User: The target is Carboxypeptidase regulatory-like domain-containing protein, from Nitrospirota.

Target sequence: MKLKNMFWVALVLAIPANVFAYGEGGSGTGICQKLHFDDFTPANHSEVAQHSGFSFFATGAIYPNGIKVTVRGQSVPVTVTAHKDGYKVTGKLPEIPSGGYAKVNIEARGVNQCEVTGGWLLKVNQ

Starting binder: SLIERYRDELRAALEHPADVEDIADHAADDVVEYLERELGVRDAKRYRSRIYRRVLREFRRAIAAQ

Expert: All structures and binding outcomes here are computational predictions, not measurements.

User: What does E9V+H16Y do to the binder?

Expert: It underperforms the start in silico. Originally, binder Glu9 hydrogen-bonds to target His45 and rests against Tyr101, while binder His16 hydrogen-bonds to the target's Ser98 backbone and lies against Gly100. The mutant cannot be placed reliably. Valine lacks a polar group and tyrosine is bulkier than histidine, so either could be responsible.

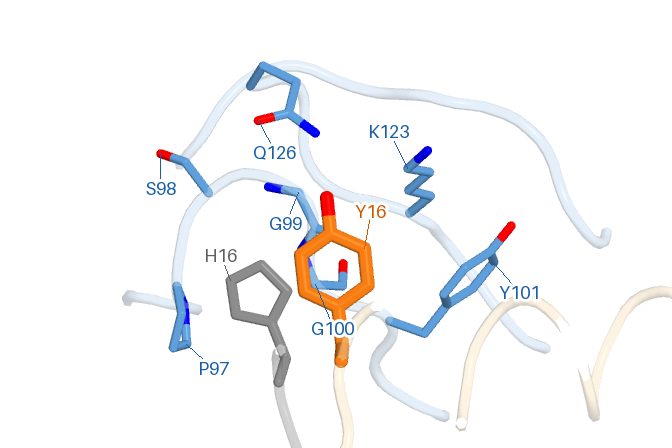
H16Y overlaid on the earlier pose, with the old side chain gray, the new one orange, and target residues including Ser98 and Gly100 blue. These views use one predicted model apiece and draw its polar contacts as dashes; the text follows the consensus of the predictions, so the two can differ.

User: And D22L?

Expert: D22L is predicted to be strongly deleterious. Asp22, in binder helix 2, forms a salt bridge with target Arg72, contacts Ala102 and hydrogen-bonds to the Lys103 backbone. Leucine's side chain can make neither polar interaction, which may explain why no convincing binding mode emerges.

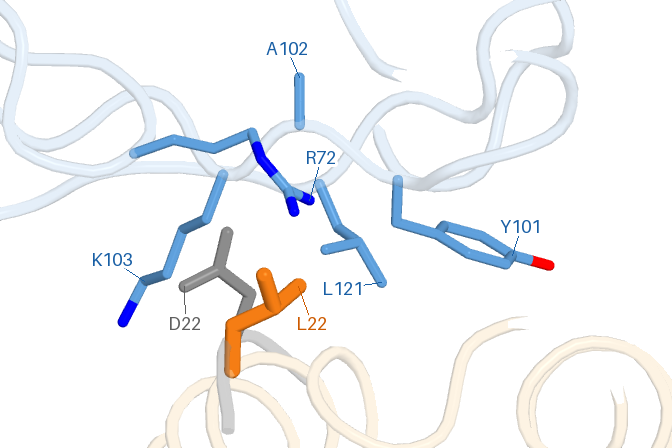
D22L with target Arg72, Ala102 and Lys103.

User: What about K45R+S49E?

Expert: The pair is predicted to be neutral. In binder helix 3, Lys45 only grazes target Glu115, and Ser49 has no stable partner. Neither replacement engages the target. Contacts with target Val12 and Leu13 drop away elsewhere, apparently at little cost.

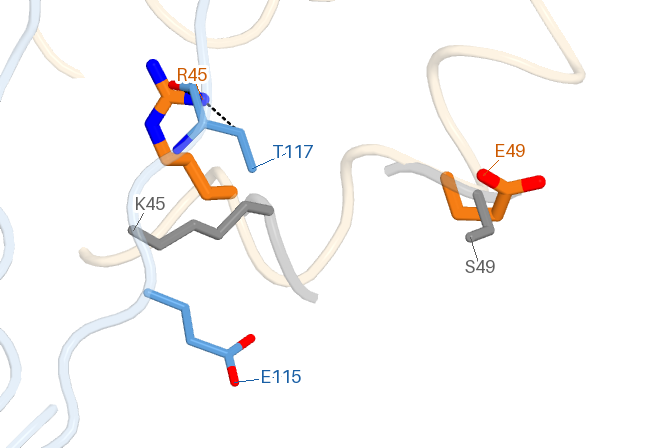
K45R+S49E with target Glu115 and Thr117.

User: How does I23V fare?

Expert: It scores about level with the start. Ile23, in binder helix 2, sits against target Tyr101, whereas the shorter valine just brushes Tyr101 and Leu121. A slightly smaller hydrophobic side chain seems tolerable.

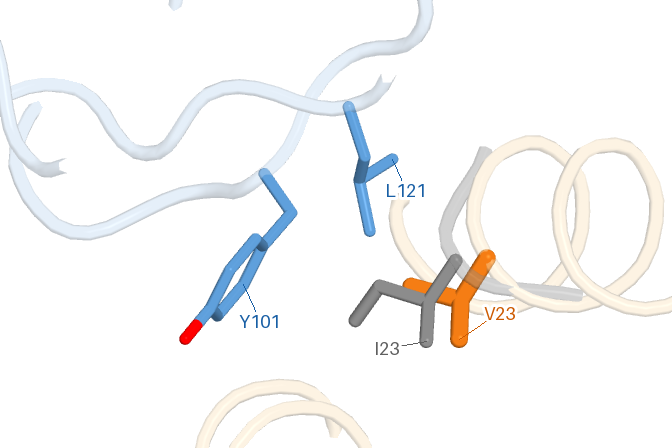
I23V with target Tyr101 and Leu121.

User: What happens with E9I+D25G?

Expert: This design scores below the start, and its placement is uncertain. Isoleucine cannot keep binder Glu9's hydrogen bond to target His45. Glycine removes binder Asp25's salt bridge to target Lys103 and may loosen helix 2. Their effects cannot be separated here.

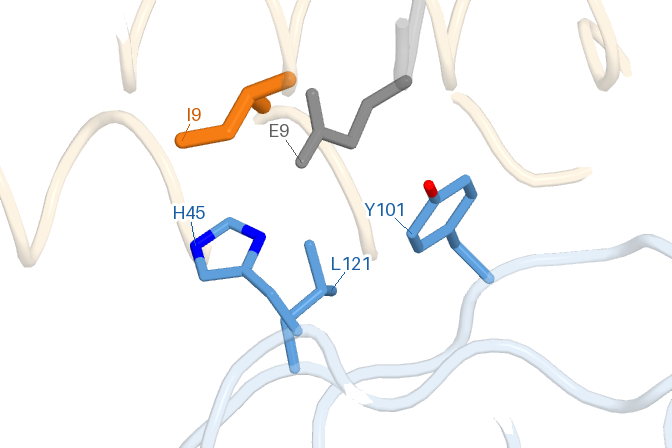
E9I overlaid on the earlier pose, with target His45 and Tyr101.

User: And Y47W?

Expert: Y47W is predicted to be harmless, though no gain. Tyr47, in binder helix 3, leans on target Val19, but tryptophan finds no lasting contact. The binder shifts and loses contacts with target Trp8, Val9 and Leu13, suggesting that these particular hydrophobic contacts are dispensable.

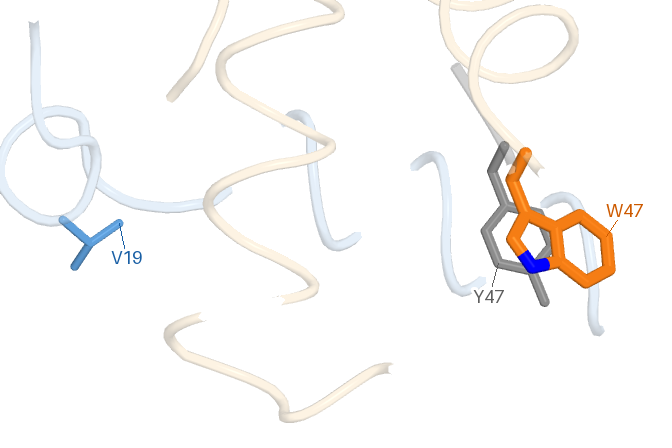
Y47W with target Val19.

User: What does L35I do?

Expert: It is predicted to be neutral, leaving the start as the best design so far. Leu35, in binder helix 2, touches target Ile15. With isoleucine the binder repositions and that contact disappears, so it too appears nonessential.

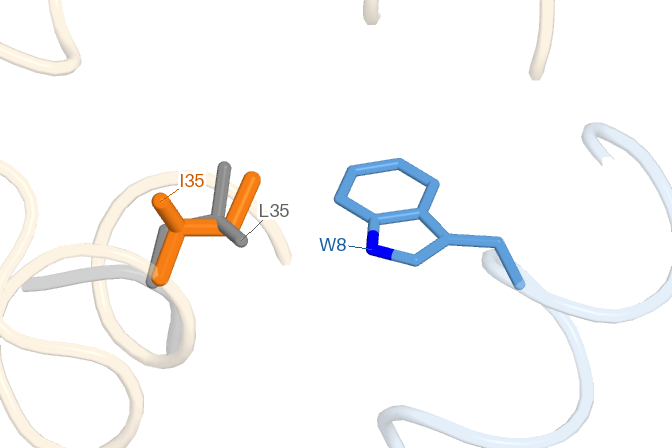
L35I with target Trp8, the old binder overlaid on the new pose.

User: How about D30E+R48K?

Expert: It outperforms the start in silico, and both mutations carry forward. In binder helix 2, Asp30 has no regular partner, while the longer Glu30 just reaches target Asn44. In helix 3, Lys48 remains near the positive charge of target Lys103, as arginine was. These small changes do not clearly explain the gain, and neither mutation can be credited alone.

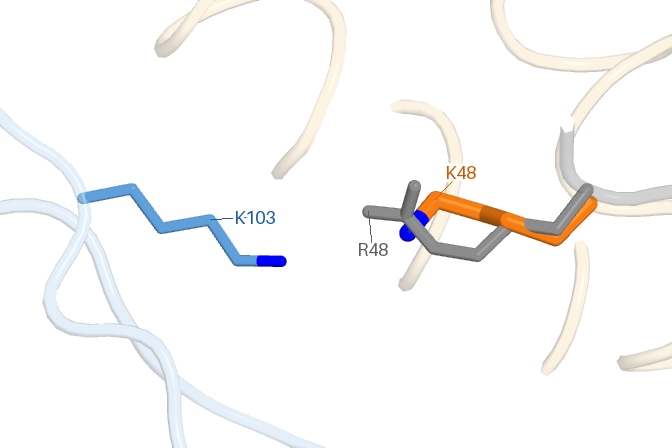
R48K with target Lys103.

User: What does adding I3R+I23V do?

Expert: The result roughly ties with the best design so far and is not kept. Binder position 3, in helix 1, makes no consistent contact either way. Binder Val23 rests against target Leu121 instead of Tyr101, plausibly trading one hydrophobic contact for another.

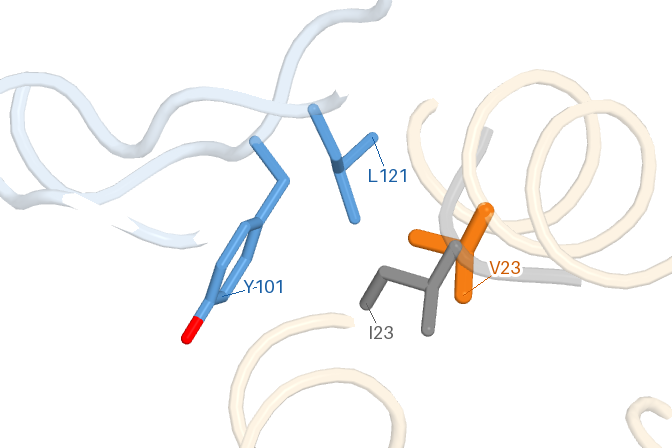
I23V with target Tyr101 and Leu121.

User: And H26N?

Expert: H26N is predicted to be strongly beneficial and joins D30E+R48K in the best design so far. Like histidine, this helix 2 asparagine hydrogen-bonds to target Asn44 and contacts Lys103 and Leu121, although it no longer touches Trp120. Binder Glu30 now hydrogen-bonds to target Asn44 and His45, and binder Ile23 reaches target Leu121. The smaller polar residue may let its neighbors settle more snugly, outweighing the lost salt bridge between binder Asp22 and target Arg72.

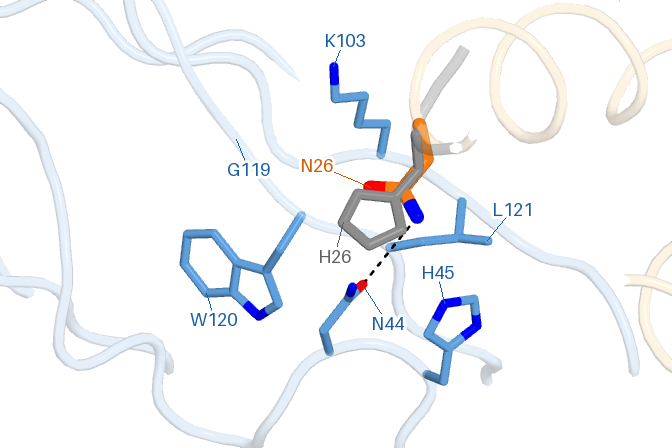
H26N with target Asn44, His45, Lys103, Trp120 and Leu121.

User: What about D29P?

Expert: It scores far below the best design so far. Binder Asp29 forms a salt bridge with target Lys103, and the proline variant has no dependable docking position. Proline removes the charge and probably distorts helix 2, and either could matter.

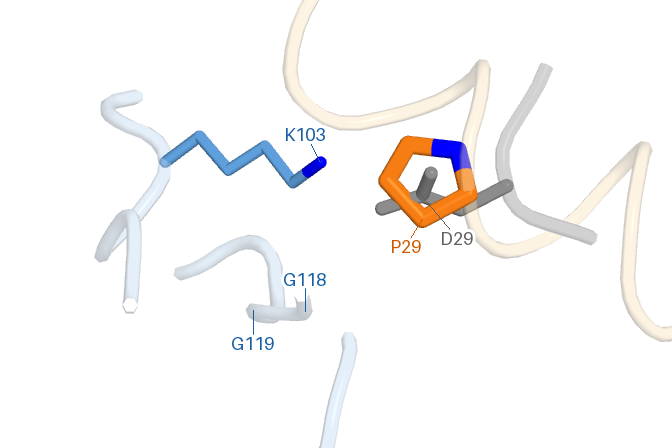
D29P overlaid on the earlier pose, with target Lys103, Gly118 and Gly119.

User: How does E38D fare?

Expert: E38D is predicted to be neutral and is left behind. Neither acid at this helix 2 position holds a target contact, so shortening the side chain presumably changes little.

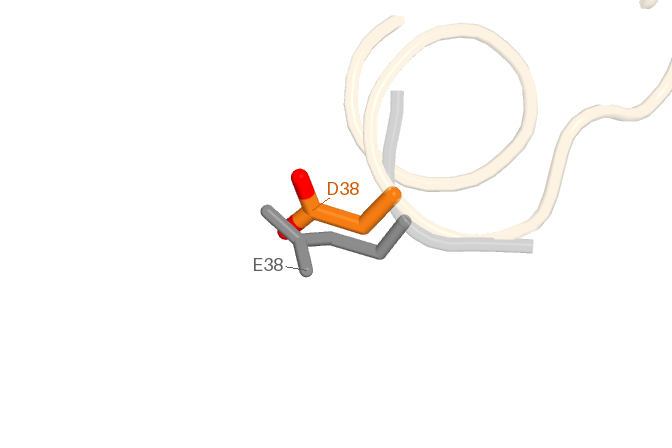
E38D, with no target residue near enough to draw.

User: And I23F+K48E?

Expert: Together they are predicted to be harmful. Binder Phe23 still meets target Tyr101 and Leu121, while binder Glu48 removes the like-charge pairing with target Lys103 and skims Thr117. However, the binder moves. Despite new hydrogen bonds elsewhere, its Asp19 loses target Tyr101 and its His16 loses target Gly100. The bulky ring may force that movement, but neither mutation is tested alone.

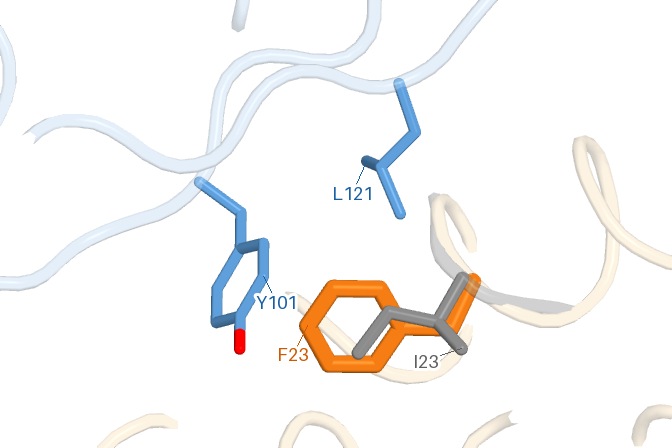
I23F with target Tyr101 and Leu121.

User: What happens with L2P+D29P?

Expert: This design greatly underperforms in silico and cannot be positioned with confidence. Binder Leu2, at the start of helix 1, only grazes target Met6, whereas binder Asp29 pairs with target Lys103. D29P alone causes a large drop, so it could account for this one.

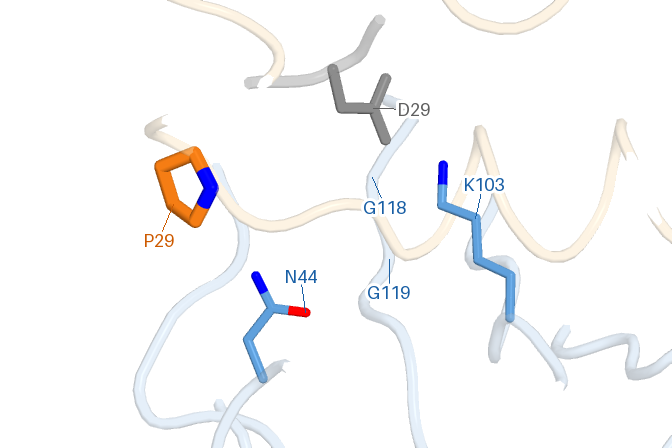
D29P overlaid on the earlier pose, with target Asn44 and Lys103.

User: What about E9I by itself?

Expert: E9I is predicted to be strongly deleterious. The isoleucine in binder helix 1 touches target His45 and Tyr101 but cannot reproduce glutamate's hydrogen bond to His45. The binder shifts, separating its Ala12 from target Tyr101 and its Asp22 from target Ala102. That hydrogen bond probably helps set the binder's orientation.

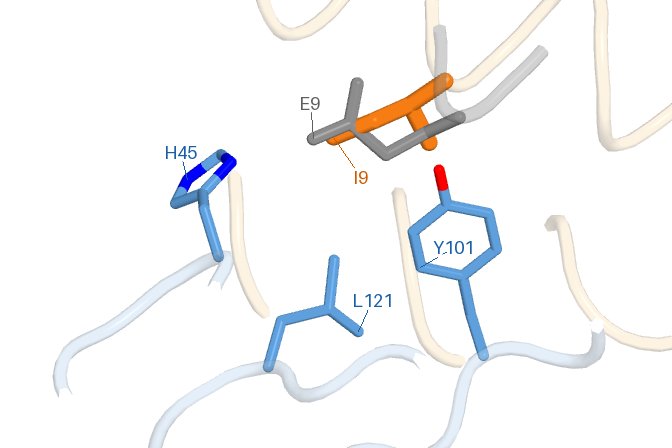
E9I with target His45, Tyr101 and Leu121.

User: And L14I+E58L?

Expert: The pair scores below the best design so far. Binder position 14, in helix 1, has no persistent target contact before or after. In helix 3, Glu58 lightly touches target Leu13, while Leu58 settles against target Val12. These contacts do not explain the decline.

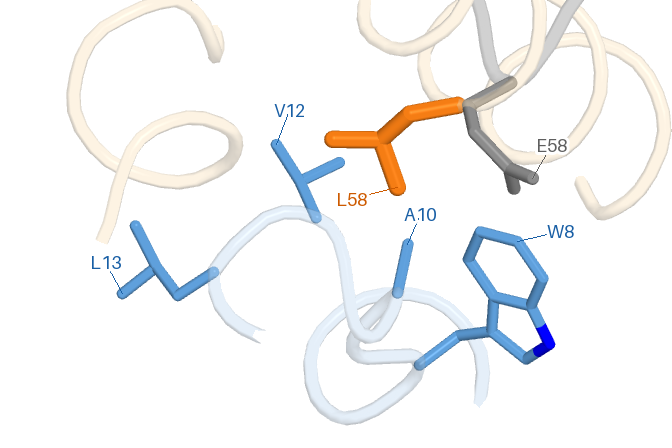
E58L with target Val12 and Leu13.

User: Which design is best overall?

Expert: H26N+D30E+R48K, which scores far above the start and has a confidently predicted interface.

Its sequence: SLIERYRDELRAALEHPADVEDIADNAADEVVEYLERELGVRDAKRYKSRIYRRVLREFRRAIAAQ

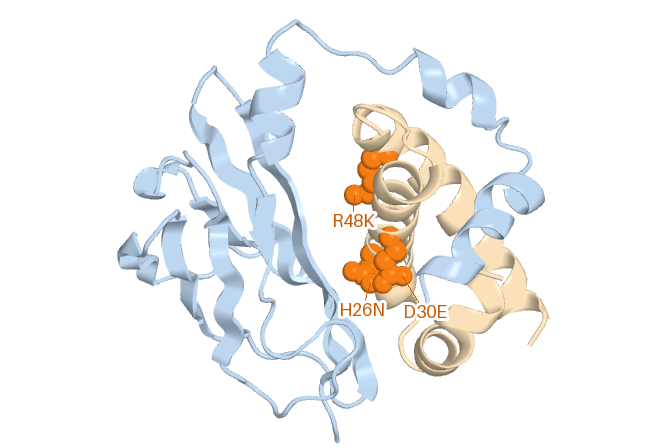
The final complex, with the target pale blue, the binder pale orange, and the H26N+D30E+R48K side chains as orange spheres.

User: What does this target want from a binder?

Expert: The predictions favor hydrogen-bonding partners for target Asn44 and His45. On the binder, that means glutamate at 9, compact asparagine at 26 and probably glutamate at 30, whose own contribution is never isolated.

They also favor an acidic face on helix 2. Binder Asp19 pairs with target Arg72, while binder Asp22 meets the backbone of target Lys103, and binder Asp25 and Asp29 complement its charge. Among these acids, Asp22 has the clearest support. Binder position 23 suits a modest hydrophobic residue, isoleucine or valine, beside target Tyr101 and Leu121. Binder His16 adds a hydrogen bond to the target's Ser98 backbone, though it is never changed alone.

Conservative swaps at binder positions 35, 38 and 47 make little predicted difference. The predictions argue against hydrophobic replacements for binder Glu9 or Asp22, proline at 29 and, more tentatively, a bulky ring at 23.